# Designing an antibody Fv against UPF0325 protein VFMJ11_2099

The target is UPF0325 protein VFMJ11_2099 from Aliivibrio fischeri.

Target sequence: MYPHLVSLGISEPEKIERYSLRQEAHKDILKIYFSKQKGELFAKSVKFKYPRQVKNVLVDSGSHRYKETTEINRNLTLIIDELNKITRPEKETPTDVKKKILKDLRHLEKVVASKIEEIEKDLEKL

Starting Fv, numbered sequentially along each chain: VH: QITLKESGPTLVKPTQTLTLTCTFSGFFLSISHVDVSWIRQPPGKALEWLALIKADDQKGNNPSLKSRLTVTKDTSKNQVVLTMTNMDPVDTATYYCARMNEDVSYDYWGQGTLVTVSS VL: DIQMTQSPSSLSTSVGDRVTITCRASQGDFDNLAWYQQKPGKAPKLLIYEADFLESGVASRFSGSGSGTDFTFTISSLQPEDVATYFCQQAYGSTVTFGQGTKLEIK

Folding the sequences together gives this model.
Amino acid sequence: MYPHLVSLGISEPEKIERYSLRQEAHKDILKIYFSKQKGELFAKSVKFKYPRQVKNVLVDSGSHRYKETTEINRNLTLIIDELNKITRPEKETPTDVKKKILKDLRHLEKVVASKIEEIEKDLEKL
Amino acid sequence: QITLKESGPTLVKPTQTLTLTCTFSGFFLSISHVDVSWIRQPPGKALEWLALIKADDQKGNNPSLKSRLTVTKDTSKNQVVLTMTNMDPVDTATYYCARMNEDVSYDYWGQGTLVTVSS
Amino acid sequence: DIQMTQSPSSLSTSVGDRVTITCRASQGDFDNLAWYQQKPGKAPKLLIYEADFLESGVASRFSGSGSGTDFTFTISSLQPEDVATYFCQQAYGSTVTFGQGTKLEIK
């Protein structure tokens, strides 16, 4: 039951595997990727663009001073909430967050080690 | 600066096997999330995709040529290799290697190498 | 597999003119179409990715639009250095497909 995804024309939301969200200029770009069939190299995807909304926000109530800001489209936030239910069907635990952080650190460690090895090889040529 | 360079024979006789090597500089195949393709262009004609090897080593071939093509990756040499069997004069073309980014577009190309197939 | 039909096959027009090239895919719902410029003796150069994003360092007179099966490439004001062959490209399923190309010349 995903009414906001259905309103985008996505008839089979259960086939969604992942999504990406990026900001380009003053727009948010949502890309939705569907499950690949076995042997396929490229996932089917669809793209949606959402202009950021301009909002005046009070920054000093004493002087009644306002500052113009931009914020994410409200419909996009509702769509993201549905996408998160599909792609993350269970709530993440603190342990899951720790595992992800450690995995990212392990990747960084490998990149640094690879660069150090490259530098050591270059130094040996002296 | 990222560069790709094709190397291999420029003249091949009919029925022989072509082996082309793409060497990458400024970029490591071992730690990147990019795919590599071989693409050819007969003189004055359209581009034809030949083969692809993905960052995760999944492979794809042009179905019209699939039995003739082998693509491999040697991350220790920062190279991708195309092997194409049973060459014919119609296979005369400029052969390119190209890097496919996450947006499924070829953002870097080699200069190309003309391979002539004749007796 | 996807067939890409590019139109026109050749085009001759004047400096300053607006140029429009179309690419039609045999199957829809894919916004990963790219446009390339190729000058004689050179490798293709990426201009537009994901149908309508301008590649870094590419002049703003180039643009792309479209979705699904129908895509358009536009040069807003043709310059002498834009003489080239232009290709569309898409990747779908297990193949990558290029359009047949449009040769652009100046009258």

All structures and outcomes are computed rather than measured, with each effect judged by comparing how the predicted interfaces score.

## CDR-H2, CDR-H3 and CDR-L2

What does VH Gln58Glu + VL Glu50Tyr do to the starting design? Predicted binding is essentially unchanged, so the starting design remains the current lead. VH Glu58 trades a hydrogen bond to the backbone of target Glu40 for a salt bridge with Lys36. VL Tyr50 gives up salt bridges with target Arg22 and Lys31, instead resting against Lys31 and Lys47 and hydrogen bonding to the backbone of Ser45 and Lys47. The pose shifts, and the gains and losses may cancel.

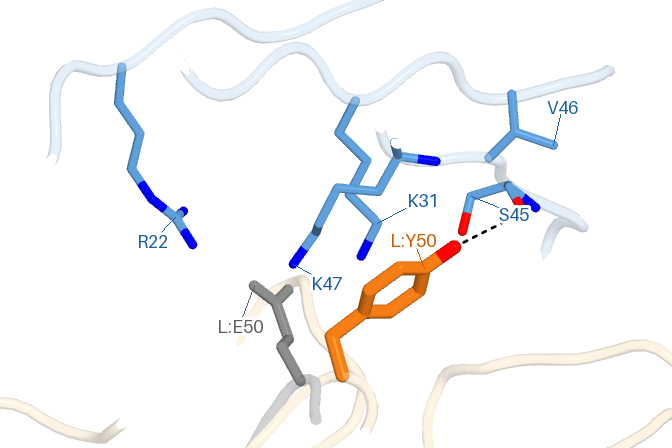
VL Glu50Tyr, with the old side chain in gray, the new one in orange, and target Arg22, Lys31, Ser45 and Lys47 in blue. Each close-up shows one of several predicted models, with close polar atoms joined by dashes; only those that persist from model to model count as bonds in the text.

How does VH Gly60Thr + VL Glu50Asp fare? It is inferior by the score and is set aside. In the current lead, VH Gly60 only grazes target Leu41, while VL Glu50 pairs with target Arg22 and Lys31. A shorter aspartate might not reach those partners, or threonine might crowd its surroundings, but the variant cannot be placed reliably on the target, so neither idea can be checked.

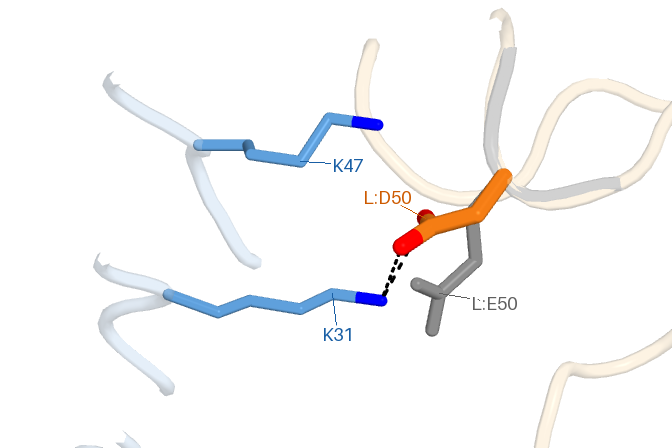
VL Glu50Asp near target Lys31 and Lys47, with the old binder overlaid on the new pose.

What comes of VH Leu52Phe + VH Val104Phe? The pair is predicted to destabilize the complex and is dropped. Both positions touch target Phe42 before and after, but VH Lys54 and VH Gln58 lose their hydrogen bonds to the backbone of target Leu41 and Glu40. The added rings may be too bulky together to let this target loop settle.

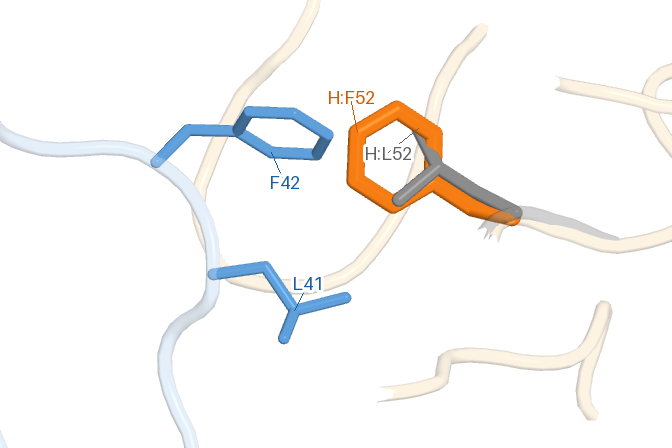
VH Leu52Phe beside target Leu41 and Phe42, with the old binder overlaid on the new pose.

What about VL Glu50Tyr + VL Phe53Asp? Predicted binding is improved, and this design becomes the current lead. VL Phe53 lies against target Glu24, Ile29 and Lys47, whereas aspartate, in a shifted pose, forms salt bridges with Arg22, Lys31, Lys47 and Lys49, despite the like charge of Glu24 nearby. VL Tyr50 lies along the target strand and hydrogen bonds with Ser45, Val46 and Lys47. Elsewhere, VH Glu102 and VH Asp103 gain salt bridges to target Arg18 and Lys31, respectively. Plausibly VL Asp53 takes over the charge pairing that VL Glu50 gives up, though this trial does not separate the substitutions.

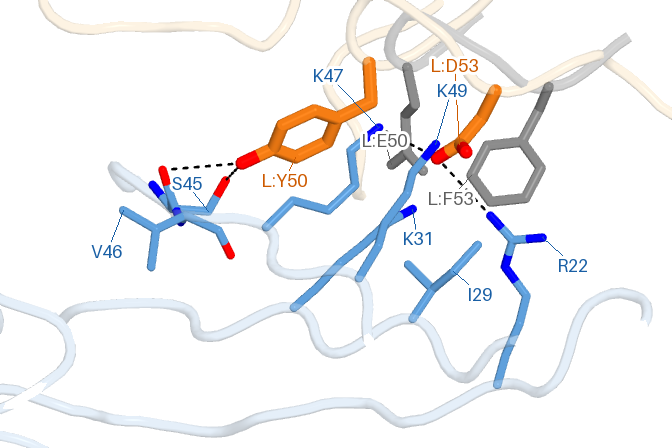
VL Phe53Asp + VL Glu50Tyr among target Arg22, Ile29, Lys31, Ser45, Val46, Lys47 and Lys49.

## CDR-L3 and the VH loops

Does VL Gly93Trp make a difference? The design is about level by the score, and the current lead stays. Tryptophan adds contact with target Gln37, Gly39 and Glu40, and its backbone bonds to Phe42 as well as Leu41. However, VH Gln58 loses its hydrogen bonds to target Lys36 and Glu40, and VL Asp29 its salt bridge with target Lys44, which may offset the new contact.

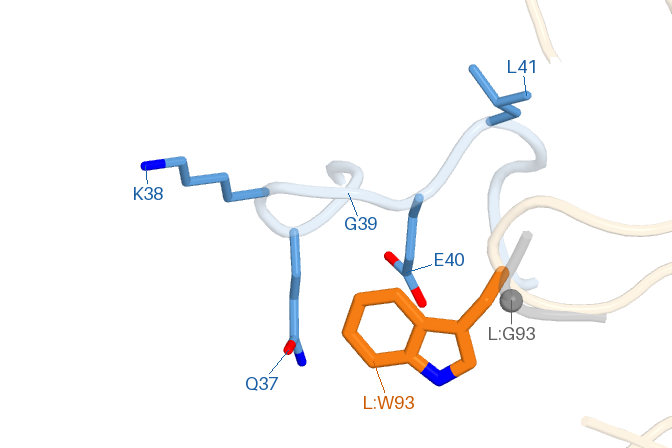
VL Gly93Trp beside the target loop from Gln37 to Leu41.

What is the effect of VH Ile31Tyr + VL Ser94Val? Predicted binding is about the same, and neither is kept. VH Ile31 hardly reaches target Asp104, while tyrosine leans on target Lys103 and His107. VL Val94 meets target Leu41 just as serine does. With VL Phe30 losing its contact with target Lys44, the design seems to exchange one contact for another.

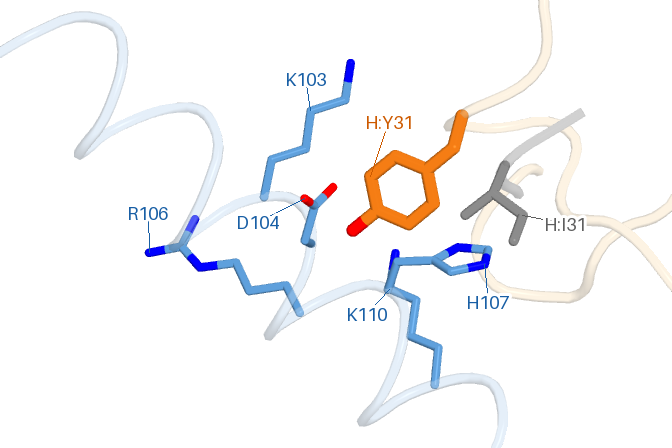
VH Ile31Tyr near target Lys103, Asp104, Arg106, His107 and Lys110.

How does the complex respond to VH Gln58Glu + VH Val104Leu? The pair is predicted to stabilize it slightly, and both substitutions enter the current lead. VH Glu58 replaces hydrogen bonds to target Lys36 and the Glu40 backbone with a salt bridge to Lys36, while still touching Leu41. VH Leu104 keeps the contact with target Phe42 using a somewhat longer side chain, and VL Gly93 regains its backbone bond to that residue. The gain could come from charge pairing, a snugger fit or both.

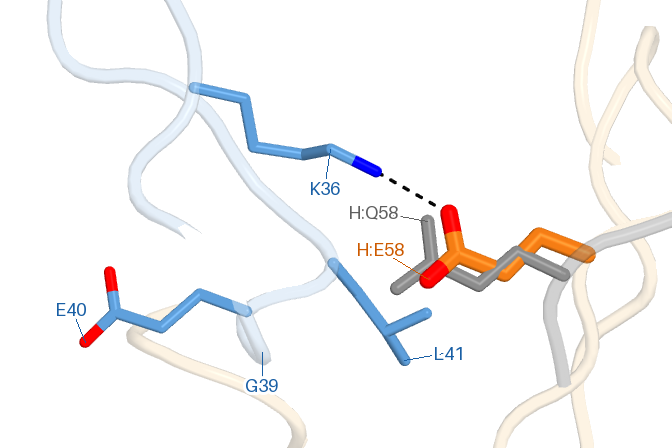
VH Gln58Glu with target Lys36, Gly39, Glu40 and Leu41.

What does VL Gly93Trp do in this background? It is slightly superior by the score and is carried forward. The backbone bonds to target Leu41 and Phe42 persist, the indole lies against Glu40 and Lys44, and framework VH Trp49 comes into contact with target Leu41. The same substitution is neutral before VH Glu58 and VH Leu104 arrive, so its small benefit appears to depend on the surrounding residues.

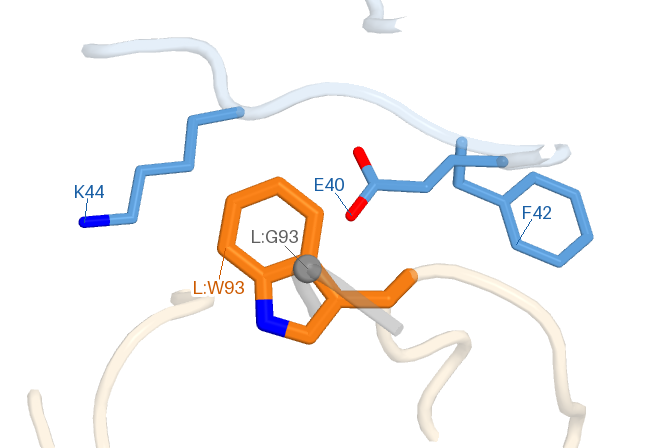
VL Gly93Trp with target Glu40, Phe42 and Lys44.

Where does VH Ser30Tyr + VL Val96Ile leave the design? Predicted binding is effectively unchanged, so the pair is not adopted. VH Ser30 only brushes target His107, whereas tyrosine lies against Lys103, Asp104 and His107 and hydrogen bonds to Lys103 and Asp104. VL Ile96 preserves the contact with target Phe42. Meanwhile, VL Asp53 loses its salt bridge to target Lys49, perhaps cancelling what the tyrosine adds.

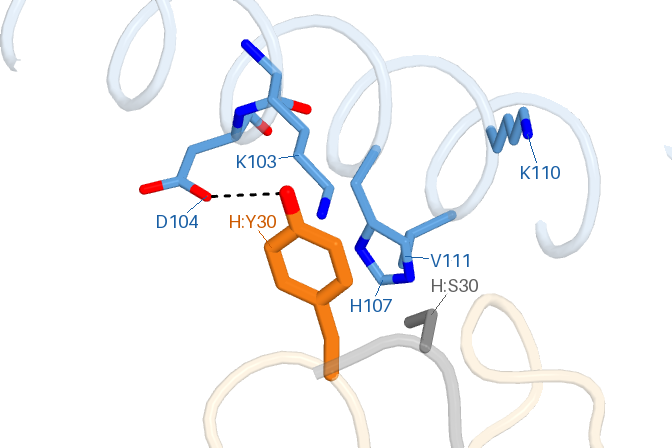
VH Ser30Tyr near target Lys103, Asp104, His107, Lys110 and Val111.

What happens with VH Phe28Glu? It is predicted neither to stabilize nor to destabilize the complex appreciably, and phenylalanine stays. The ring touches target Val111, while glutamate finds no lasting partner. The pose shifts, bringing the start of VH against target Arg106 and Glu109. The contact with target Val111 therefore looks replaceable.

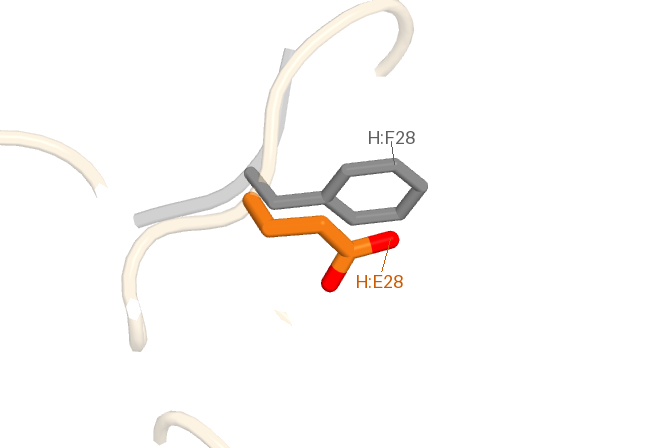
VH Phe28Glu, with the old binder overlaid on the new pose and no target residue close enough to draw.

## The VL surface and CDR-H2

How does VL Tyr49Trp + VL Trp93Phe compare with the current lead? Predicted binding is slightly reduced, and both are discarded. Framework VL Tyr49 only skims target Arg22 and Lys31, while tryptophan sits against Arg22. VL Phe93 retains the partners of VL Trp93, although VH Trp49 parts from target Leu41. The contacts offer no clear cause for the small loss.

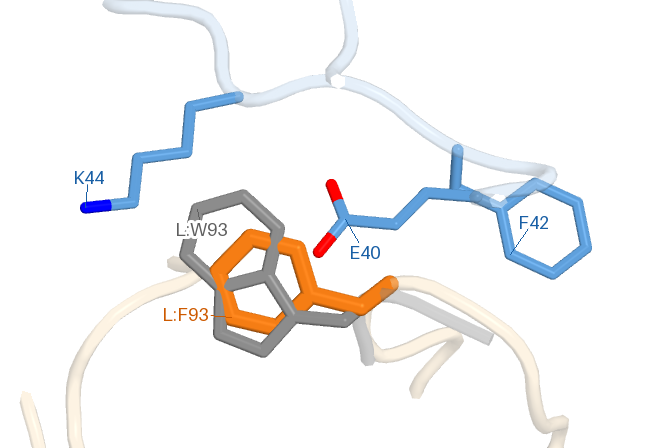
VL Trp93Phe with target Glu40, Phe42 and Lys44.

What follows from VL Asp53Phe + VL Trp93Gly, which restores the starting residues at both positions? The design is far inferior by the score and is rejected. VL Phe53 touches target Ile29, Lys47 and Lys49 but cannot make the aspartate's salt bridges. VL Gly93 keeps its backbone bonds while losing the ring's contact with target Glu40 and Lys44. Since adding that tryptophan brings only a slight gain, the lost charge is the likelier main cause.

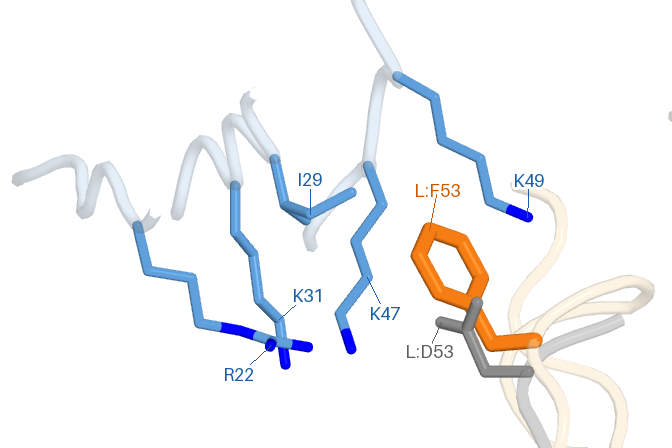
VL Asp53Phe among target Arg22, Ile29, Lys31, Lys47 and Lys49.

What does the charge reversal VH Lys54Glu do? It is predicted to destabilize the complex, so lysine is retained. Glutamate gains a salt bridge with target Lys36 and touches Leu41, but loses the lysine's hydrogen bond to the Leu41 backbone. VH Trp49 and VL Phe30 also lose contact with target Leu41 and Phe42, respectively. A donor that holds this loop may matter more than another acid near target Lys36, which already pairs with VH Glu58 in the current lead.

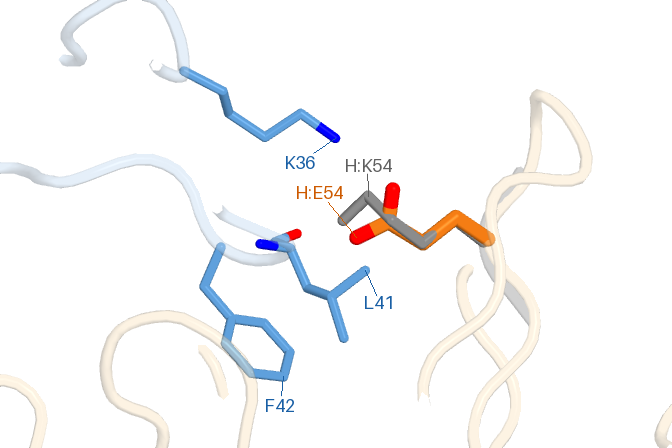
VH Lys54Glu near target Lys36, Leu41 and Phe42, with the old binder overlaid on the new pose.

How does VL Asp29Val + VL Asn32Thr turn out? Predicted binding is reduced, and the current lead stands. VL Asp29 rests against target Lys44, whereas valine makes no persistent contact. At VL position 32, either residue scarcely meets target Ser45. Removing an acid beside a lysine is a reasonable explanation, though the threonine may contribute too.

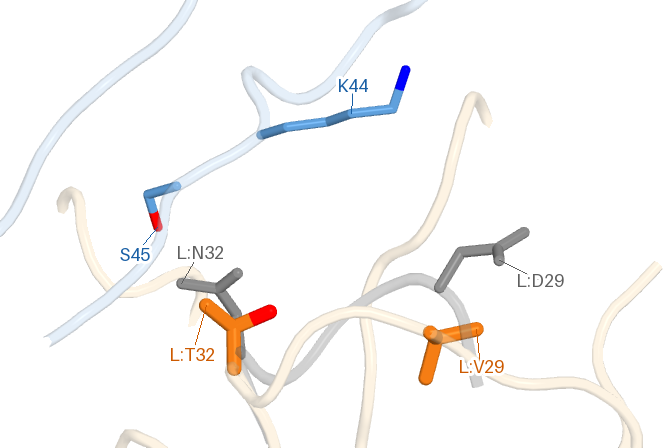
VL Asp29Val + VL Asn32Thr near target Lys44 and Ser45.

What does VL Asp53Phe do by itself? Predicted binding is greatly reduced, so aspartate stays. The ring lies against target Glu24, Ile29, Lys47 and Lys49, but the salt bridges from this position to Arg22, Lys31, Lys47 and Lys49 disappear. Because VL Trp93 is still present, this trial isolates VL position 53. The target's basic cluster appears to favor a countercharge much more than a hydrophobic cover.

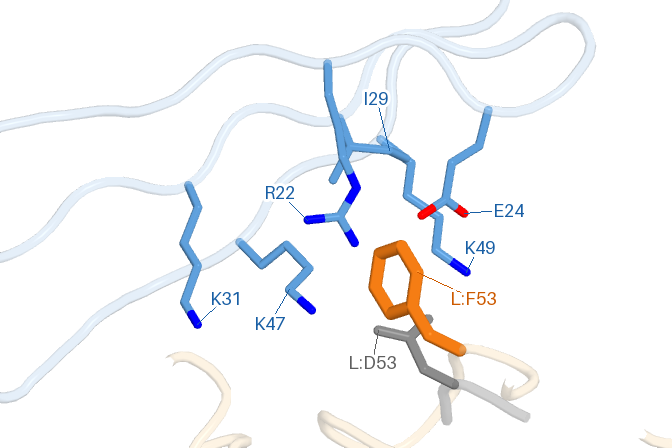
VL Asp53Phe with target Arg22, Glu24, Ile29, Lys31, Lys47 and Lys49.

## Around the target's strands and Phe42 loop

What is the result of VH Glu102Asp + VH Leu104Ile? The pair is inferior by the score and is left behind. VH Asp102 still forms a salt bridge with target Arg18, and VH Ile104 still meets target Phe42, so their own contacts do not explain the loss. Shorter reach or different branching may disturb other residues, as VH Asp103 no longer lies snugly against target Lys31 and VL Phe30 leaves target Phe42.

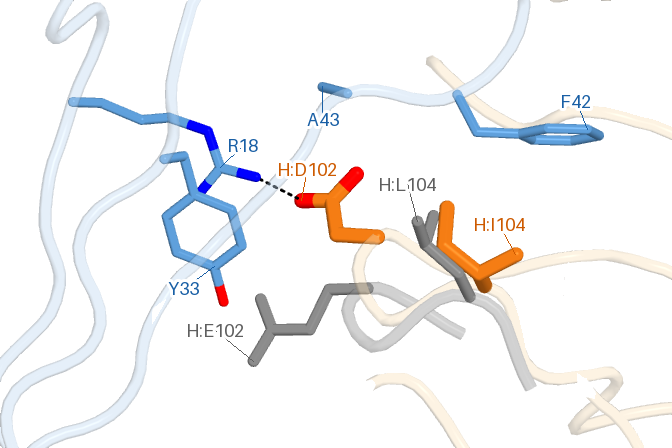
VH Glu102Asp + VH Leu104Ile with target Arg18, Tyr33, Phe42 and Ala43.

How does VL Asp53Gln perform? It is predicted to destabilize the complex and is not kept. Glutamine hydrogen bonds to target Glu24 and Lys31 and removes the like-charge pairing with Glu24, but it forms no salt bridges. Together with the phenylalanine result, this suggests that the site favors negative charge, with polarity alone falling short.

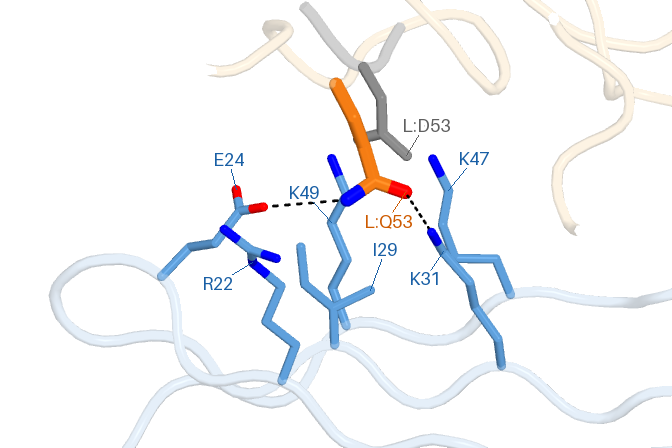
VL Asp53Gln among target Arg22, Glu24, Ile29, Lys31, Lys47 and Lys49.

What changes with VL Tyr92Thr + VL Trp93Leu? Predicted binding is roughly unchanged, leaving the current lead in place. VL position 92 stays at the fringe of target Phe42. Although the pose shifts, VL Leu93 keeps the contact with target Glu40 and Lys44 and the backbone bonds to Leu41 and Phe42. An aromatic ring does not seem essential at either position.

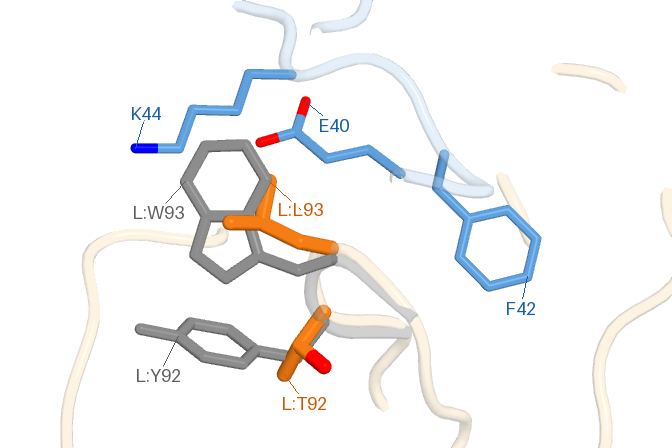
VL Trp93Leu + VL Tyr92Thr near target Glu40, Phe42 and Lys44, with the old binder overlaid on the new pose.

What does VH Lys54Ile + VL Tyr49Glu bring? Predicted binding is reduced, and neither is taken up. VH Ile54 loses the hydrogen bond to the backbone of target Leu41 and only grazes Lys36. VL Glu49 finds no stable partner, even though the tyrosine it replaces borders target Arg22 and Lys31. Both replacements of VH Lys54 lose the same bond and fare worse, which supports a role for it, although the VL substitution may share the cost here.

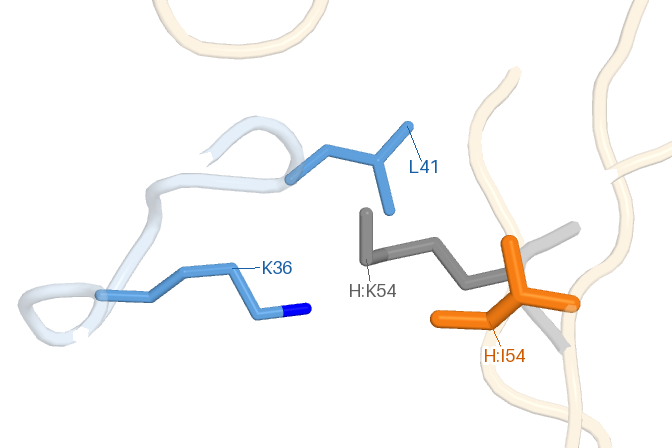
VH Lys54Ile near target Lys36 and Leu41.

## The whole interface

The best design carries VH Gln58Glu + VH Val104Leu + VL Glu50Tyr + VL Phe53Asp + VL Gly93Trp. It is far superior to the start by the score, and its interface is predicted with moderate confidence.

Final sequence: VH: QITLKESGPTLVKPTQTLTLTCTFSGFFLSISHVDVSWIRQPPGKALEWLALIKADDEKGNNPSLKSRLTVTKDTSKNQVVLTMTNMDPVDTATYYCARMNEDLSYDYWGQGTLVTVSS VL: DIQMTQSPSSLSTSVGDRVTITCRASQGDFDNLAWYQQKPGKAPKLLIYYADDLESGVASRFSGSGSGTDFTFTISSLQPEDVATYFCQQAYWSTVTFGQGTKLEIK

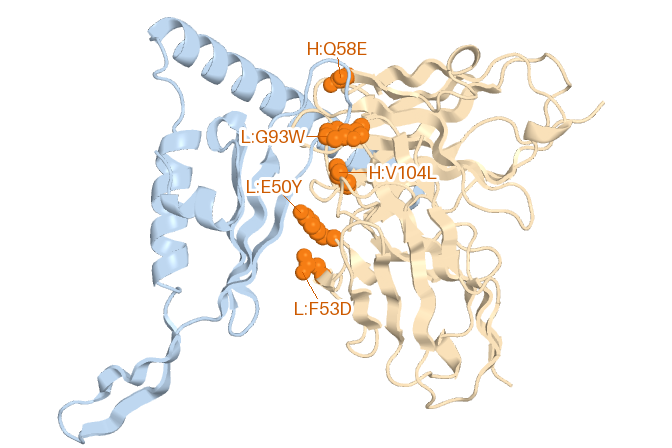
The final complex, with the target in pale blue, the binder in pale orange and the side chains that differ from the start as orange spheres.

What does this target want from a binder? Above all, the predictions favor negative charge against the basic strand residues Arg22, Lys31, Lys47 and Lys49. VL Asp53 has the clearest support, with VL Asp52 and VH Asp103 also engaging this cluster. Beside it, VL Tyr50 hydrogen bonds along target Ser45 to Lys47, while VH Glu58 and VH Glu102 pair with target Lys36 and Arg18. None of these supporting residues is tested alone.

At the target's Leu41 and Phe42 loop, the predictions favor a hydrophobic cradle, formed by VH Leu52, Met100 and Leu104 with VL Phe30, Ala91 and Val96. They also favor hydrogen bonds to the loop's backbone, from the VH Lys54 side chain and the main chain of VL position 93, where a large hydrophobic residue adds at most a little.

The predictions disfavor a neutral residue at VL position 53, replacing VH Lys54, and putting phenylalanine at both VH positions 52 and 104. They also disfavor the paired changes at VL positions 29 and 32 and even the conservative pair at VH positions 102 and 104. Extra CDR-H1 contact with the target helix around His107 brings no net predicted gain.